# Mutating a nanobody against NAD(P) transhydrogenase subunit beta

The starting design was a nanobody that laid all three CDRs against a mostly helical face of NAD(P) transhydrogenase subunit beta.

Target sequence: MLIKIDETLAKQVCDELHIDETDEELATVTALLNGSQAIIDDSIELAIYPDIVDNPLYTRAIITLCQSLYYDRNLATGQPKAVILMVDHLNSICLAKEADTDGSK

Starting nanobody: QVQLVESGGGLVQPGGSLRLSCAASGFTFSFSIMTWVRQAPGKGPEWIAVIFGGLTQYRTDSTKGRFTISRDNAKNTLYLQMTSLKPEDTALYYCAKIRLLRREIVYRGPGTQVTVSS

In silico complex, binder last:
């Protein structure tokens, strides 16, 4: 069940950043959320365990990357360490599910 | 343009040490699952170790702890520290970005030759 980037999520990001929910800001945040989702989806092992998107860290990784990009479009200070750790953890879960379904130990 | 460029190979005597480097560009290195693979003449490819962006790692038993994978996300660089080298370690070593599913290689470098002989 893939997360849908919608206006509710964009408003949540605005609230967490303490920015106004103007049409311009919501459009900006929505575009950053879509880009962040694409990056996170490419970084985690969805094919092994598609239900990983139900783990709260999946949505949090997308939000956190979006928030980092809002203030730093080029990530000049480097990739957010919190997102790196979230992706690492999500992939560890996916790997554990592959071992279960493959029957190998 | 995606690039992976290995360096640090060469000729070394048994018992010696080498540090391989892999410079990466053109993709989000810090989010990528990276690996070192070696290929000896006449043998199939052998993966050595896998490292996640957050430094979680998994190793093959065949090196018996003599090889250490590491990465520097700020420099977009992957490393393989090799110690107690043996003639059977002679191979072409290359780095790769993989997906865990069947260890599919997404990108790979041309490799660096390691030759262990007296």
């Amino acid at each position: 069940m893939l997360i849908k980037i919608d206006e509710t999520l964009a408003k949540q990001v605005c609230d967490e950043l303490h920015i106004d929910e103007t049409d311009e800001e919501l459009a900006t945040v929505t575009a950053l959320l879509n880009g962040s989702q694409a990056i996170i989806d490419d970084s985690i092992e969805l094919a092994i365990y598609p239900d990983i998107v139900d783990n709260p860290l999946y949505t949090r990784a997308i939000i956190t990357l979006c928030q980092s990009l809002y203030y730093d479009r080029n990530l000049a200070t480097g990739q957010p360490k919190a997102v790196i750790l979230m992706v690492d953890h999500l992939n560890s879960i996916c790997l554990a599910k592959e071992a279960d379904t493959d029957g190998s130990k | 343009q995606v690039q992976l460029v290995e360096s640090g190979g060469g000729l070394v005597q048994p018992g010696g040490s080498l540090r391989l480097s892999c410079a990466a560009s053109g993709f989000t290195f810090s989010f990528s699952i990276m690996t070192w693979v070696r290929q000896a003449p006449g043998k199939g490819p052998e993966w050595i170790a896998v490292i996640f962006g957050g430094l979680t790692q998994y190793r093959t038993d065949s090196t018996k702890g003599r090889f250490t994978i590491s990465r520097d996300n700020a420099k977009n660089t992957l490393y393989l520290q090799m110690t107690s080298l043996k003639p059977e370690d002679t191979a072409l070593y290359y780095c790769a970005k993989i997906r865990l599913l069947r260890r599919e290689i997404v990108y790979r470098g041309p490799g660096t030759q390691v030759t262990v002989s007296s």

In CDR1, F31 sat in a largely hydrophobic patch formed by target I39, S43, Q79, V83 and I84. CDR2 followed the target helix from D88 to L95. In CDR3, K97 and R99 formed salt bridges with target D42, while L100 and L101 reached target E45 and I48. Numbering is sequential along each chain, with no antibody scheme.

Structures and outcomes here were all predictions about the interface, unsupported by any experiment.

## L55M

L55M scored below the starting design. The CDR2 leucine had only grazed target D88, and the mutant could not be placed reliably, so the contacts left the loss unexplained.

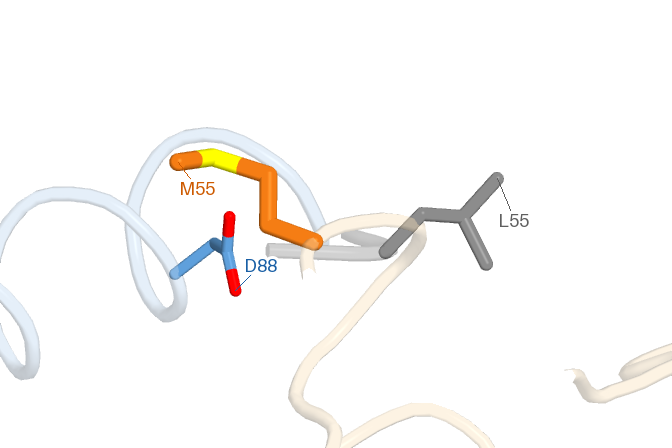
L55M laid onto the earlier pose near target D88, with the old side chain gray, the new one orange and the target blue. Only one of the repeated predictions is pictured each time, with dashes for its possible hydrogen bonds; the discussion ignores those that don't recur across predictions.

## L100F

Computed binding went down with L100F. The leucine had rested against target E45 and L95, its backbone hydrogen-bonded to E45. A rigid ring may have been hard to fit there, although the mutant's pose was too uncertain to tell.

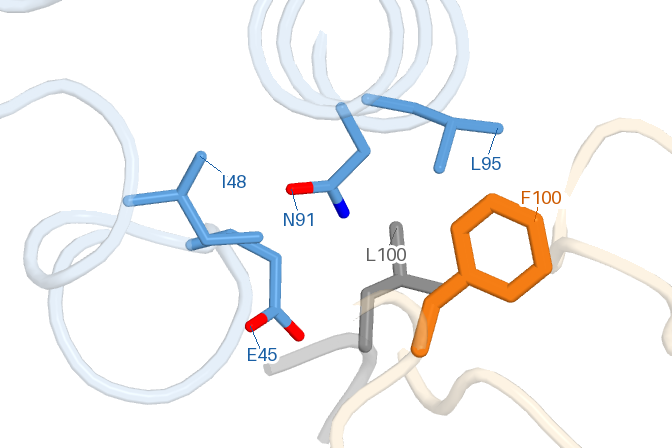
L100F laid onto the earlier pose, with target E45, I48, N91 and L95.

## F31S

F31S had a negative predicted effect. The phenylalanine had filled the patch around target I39, V83 and I84, which a small, polar serine would probably leave uncovered. No dependable pose emerged.

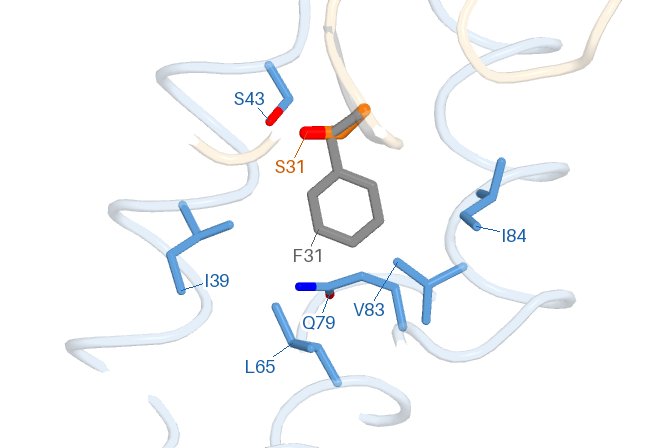
F31S laid onto the earlier pose among target I39, S43, V83 and I84.

## T56R

T56R left computed binding about the same and was not kept. The threonine's hydrogen bond to target D88 gave way to arginine contact with target S92, suggesting that the bond was dispensable or the exchange roughly even.

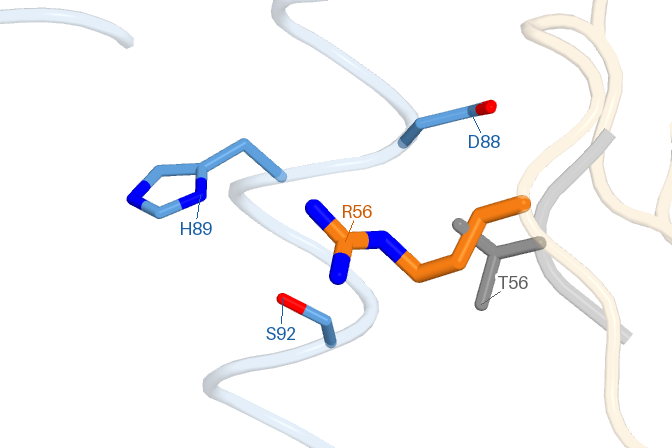
T56R beside target D88, H89 and S92.

## F52Q

By the model, F52Q was less likely to bind. The ring had lain along target D88, N91 and S92, and the mutant had no convincing placement. A flexible, polar glutamine presumably covered that helical surface less well.

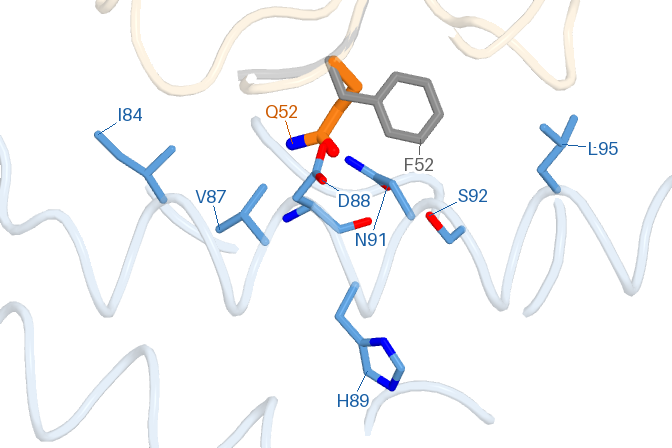
F52Q laid onto the earlier pose along target D88, N91 and S92.

## F31V+Y58W+R99K

F31V+Y58W+R99K scored about level with the start, which remained the current lead. V31 touched target S43, I84 and V87, while W58 lost the tyrosine's steady contact with target L95. K99 traded the salt bridge for hydrogen bonds to the backbone of target D42 and I44, and leaned on target E45. Elsewhere, binder T28 reached target I39, and binder L101 reached target A47. Gains and losses may have cancelled.

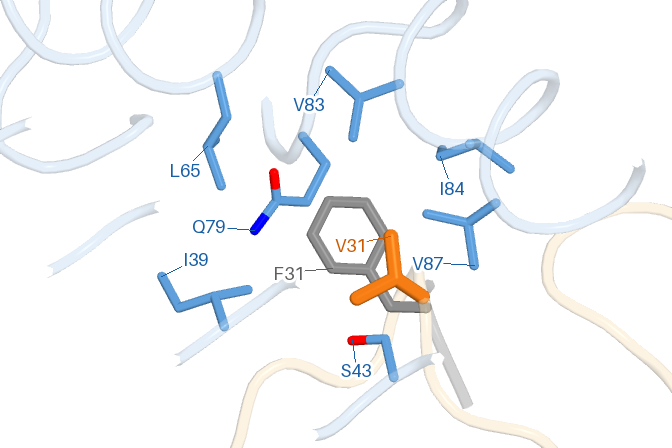
F31V from the triple mutant, with target I39, S43, I84 and V87.

## F31V

Alone, F31V scored below the current lead. Valine was probably too short to replace the ring across target I39, V83 and I84, and its pose was uncertain. By inference, Y58W, R99K or both had compensated for it in the previous mutant.

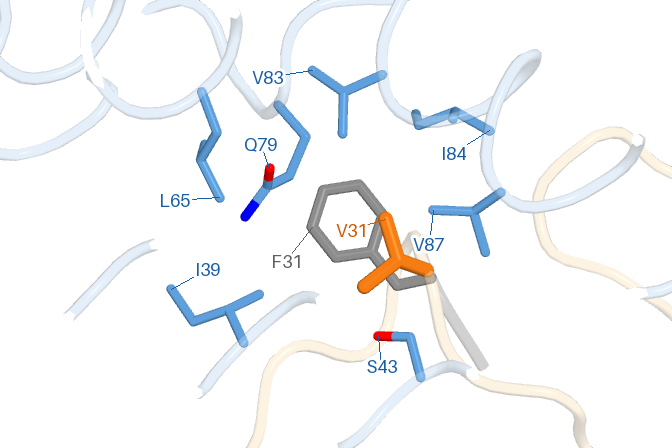
F31V among target I39, V83, I84 and V87.

## K97R

Computed binding went up with K97R, which became the current lead. Arginine preserved the lysine's salt bridge to target D42 and added a hydrogen bond to that residue's backbone. Its broad guanidinium group can engage a carboxylate and a carbonyl together, a plausible source of the gain.

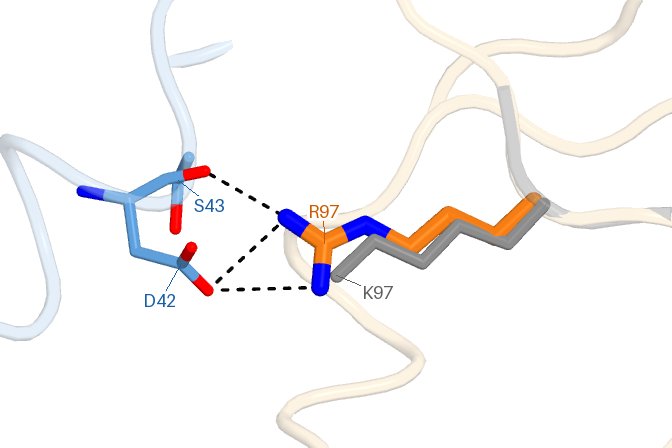
K97R beside target D42 and S43.

## G53Y+G54V+R99S

The predicted effect of G53Y+G54V+R99S was strongly negative. Both glycines had hydrogen-bonded through their backbones to target D88, and R99 had engaged target D42 and E45. Crowding in CDR2 or the lost charge could have been responsible, but without a reliable pose or separate mutations the causes stayed entangled.

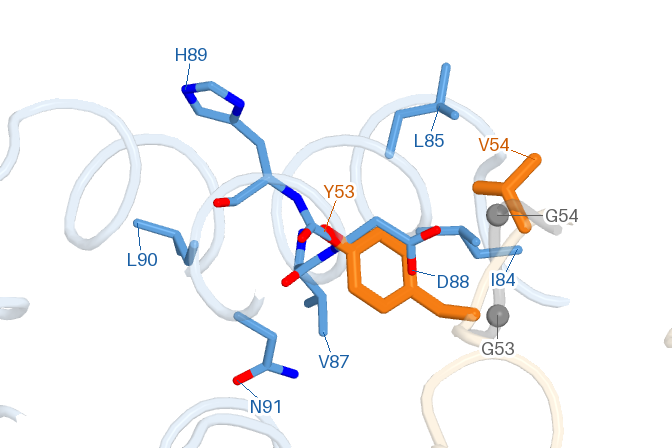
G53Y and G54V laid onto the earlier pose near target I84, V87, D88 and N91.

## G53A

G53A scored far below the current lead. The backbone hydrogen bond to target D88 disappeared, and alanine merely brushed target I84, V87 and D88. Even a methyl group seemed enough to disturb the loop's shape or its close approach to the helix.

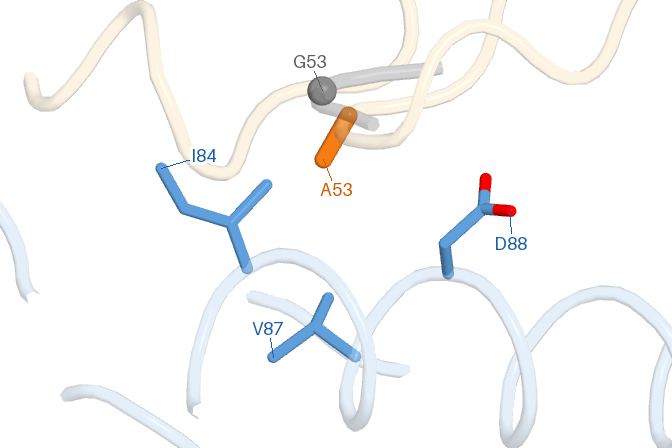
G53A beside target I84, V87 and D88.

## L100F on the K97R background

With K97R in place, L100F sent computed binding sharply down. The leucine had still bridged target E45 and L95, and again the mutant could not be positioned with confidence, consistent with a site poorly shaped for a ring.

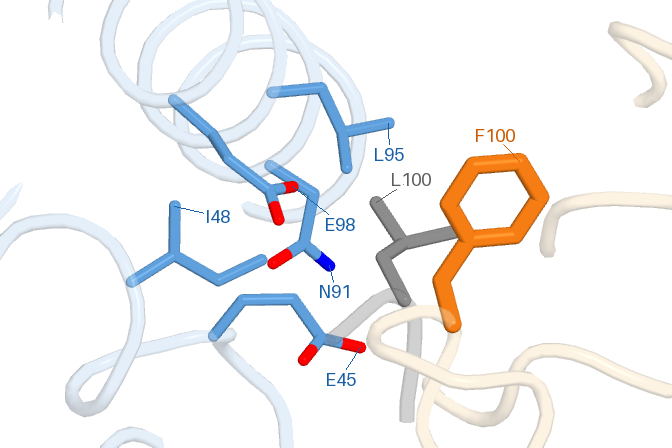
L100F with target E45, I48, L95 and E98.

## L55G

L55G was more likely to bind, by the model, and joined K97R in the current lead. Like the leucine, glycine made only glancing contact with target D88, so the contacts did not explain the gain. Extra backbone freedom may have eased the turn carrying binder G53 and G54.

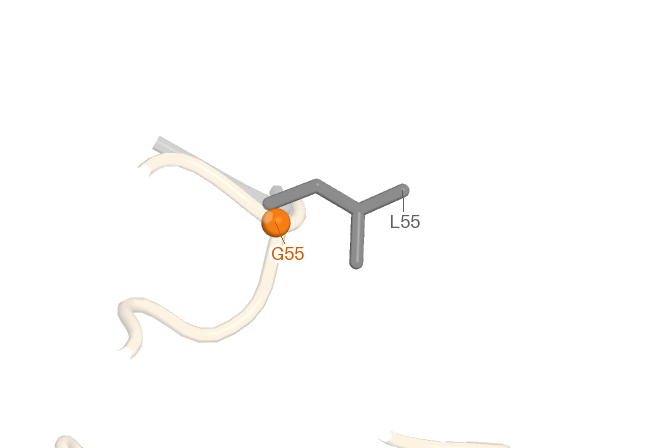
L55G, with no target residue near enough to be drawn.

## F31H

Computed binding fell steeply with F31H. In the current lead, the phenylalanine's contacts also included target L65 and V87. Histidine retained a ring but yielded no trustworthy pose, suggesting that this patch needed hydrophobicity more than aromaticity.

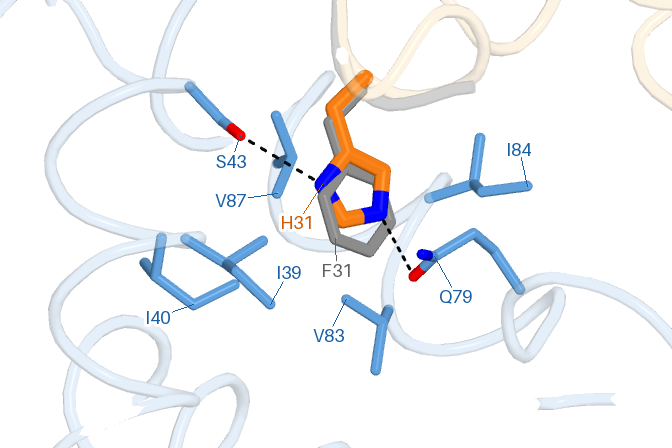
F31H among target I39, S43, V83, I84 and V87.

## I33R+F52Y+R97Y

I33R+F52Y+R97Y was much less likely to bind, by the model. I33 had touched target N91, F52 had covered target D88, N91 and S92, and R97 had held target D42. Tyrosine could not reproduce that salt bridge, but the pose was unresolved and no single mutation could be blamed.

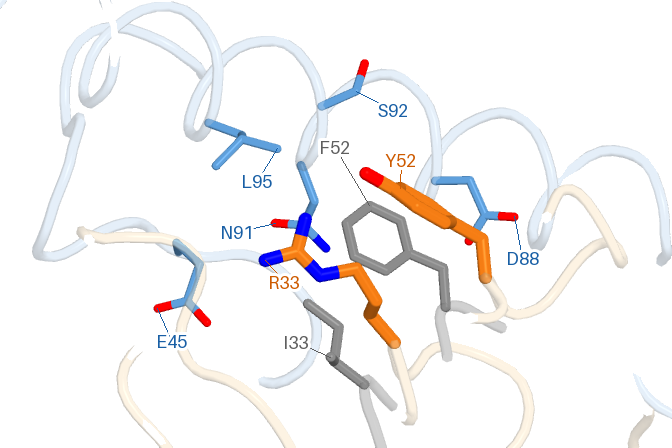
F52Y and I33R with target E45, D88, N91 and S92.

## G53F

G53F had a large negative predicted effect. The glycine backbone had bonded to target D88, and the mutant found no clear seat. As with alanine, there was apparently no room for a side chain.

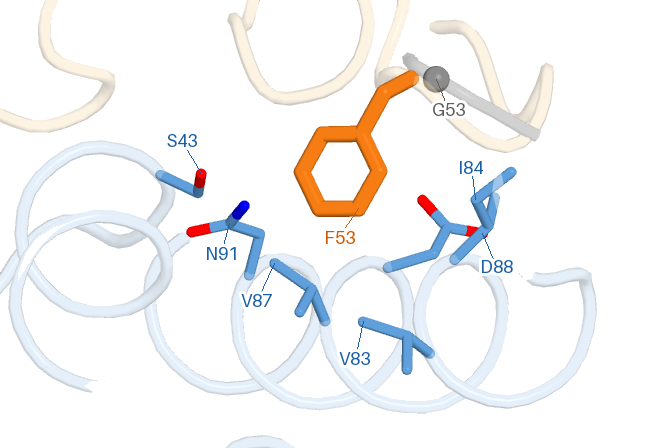
G53F near target I84, V87, D88 and N91.

## G54K

G54K scored far below the current lead. Lysine nevertheless kept the backbone hydrogen bond to target D88 and added contact with target L85, so the contacts offered no explanation. Strain in a turn suited to glycine was one possibility.

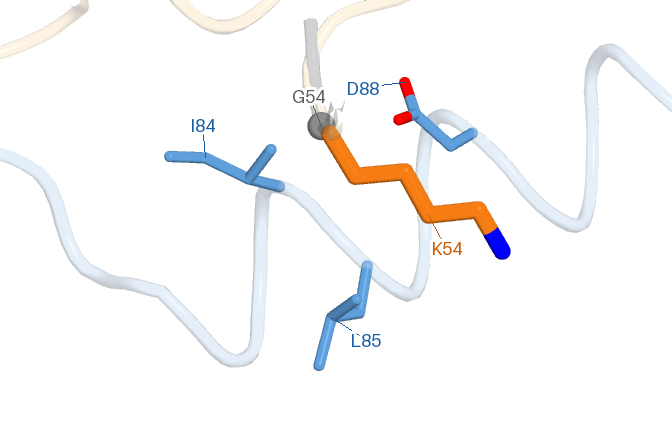
G54K beside target I84, L85 and D88.

## G53N+Y58F+L100Y

Computed binding dropped heavily with G53N+Y58F+L100Y. The nanobody shifted to another pose, and these positions left their target partners D88, L95 and E45. N53 now skimmed target A38, F58 met target L32 and L69, and Y100 lay against target I39 while hydrogen-bonding to the backbone of target R73. Earlier single mutants made positions 53 and 100 the likelier culprits.

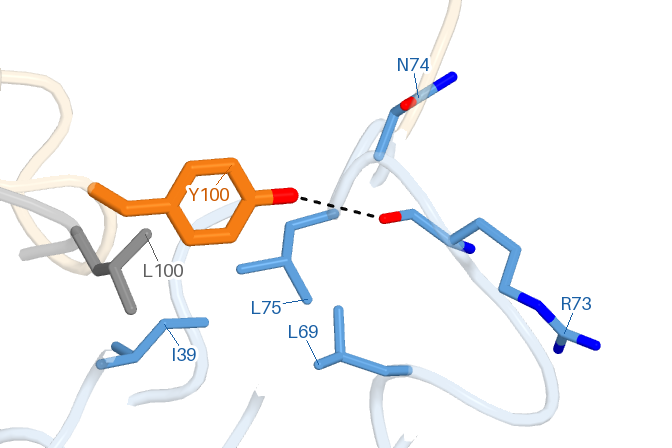
L100Y with the old binder laid onto the new pose, near target I39, L69 and R73.

## F31L+R99K+L101Y

F31L+R99K+L101Y scored above the current lead and replaced it. L31 retained target Q79, V83, I84 and V87 while giving up I39, S43 and L65. K99 lost the salt bridge to target D42 but kept the bond to its backbone, adding one to the backbone of target I44 and contact with target E45. Y101 stayed on target I48, extended to target A47 and bonded through its own backbone to target E45. Fuller engagement of this stretch may have outweighed the losses, though no mutation was tested alone.

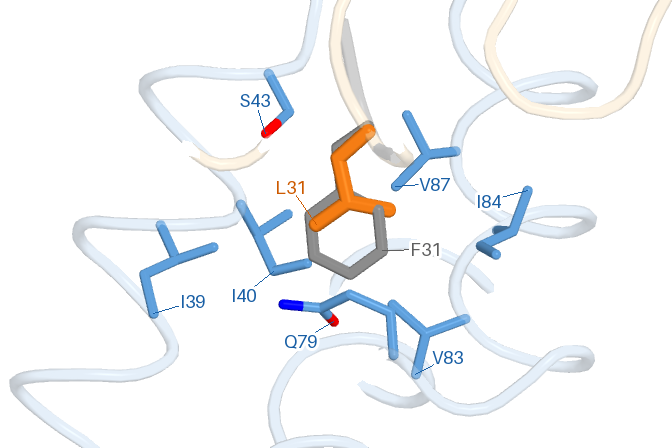
F31L among target I39, Q79, V83, I84 and V87.

## The best design and what the predictions favored

The best design carried F31L+L55G+K97R+R99K+L101Y. It scored far above the start, with a confidently predicted interface.

Final nanobody: QVQLVESGGGLVQPGGSLRLSCAASGFTFSLSIMTWVRQAPGKGPEWIAVIFGGGTQYRTDSTKGRFTISRDNAKNTLYLQMTSLKPEDTALYYCARIKLYRREIVYRGPGTQVTVSS

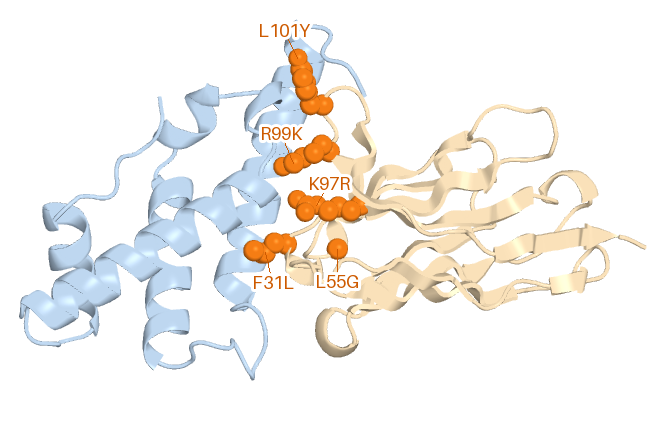
The whole final complex, with the target pale blue, the binder pale orange and side chains that differ from the start as orange spheres.

In CDR1, the predictions favored a sizeable hydrophobic residue at position 31, facing target V83, I84 and V87. Phenylalanine served, as did leucine alongside other mutations, whereas serine, histidine and valine alone lowered computed binding.

In CDR2, they favored glycines at 53 and 54, presenting bare backbone to target D88, with another glycine at 55. F52 and Y58 covered the same target helix at N91 and L95.

In CDR3, they favored arginine at 97 for target D42 and leucine at 100 between target E45 and L95. K99 and Y101, supported only in combination, supplied a donor for the target backbone and a broad surface over target A47 and I48. By the model, the things to avoid were side chains at 53 or 54, aromatic rings at 100, glutamine at 52, and small or polar residues at 31.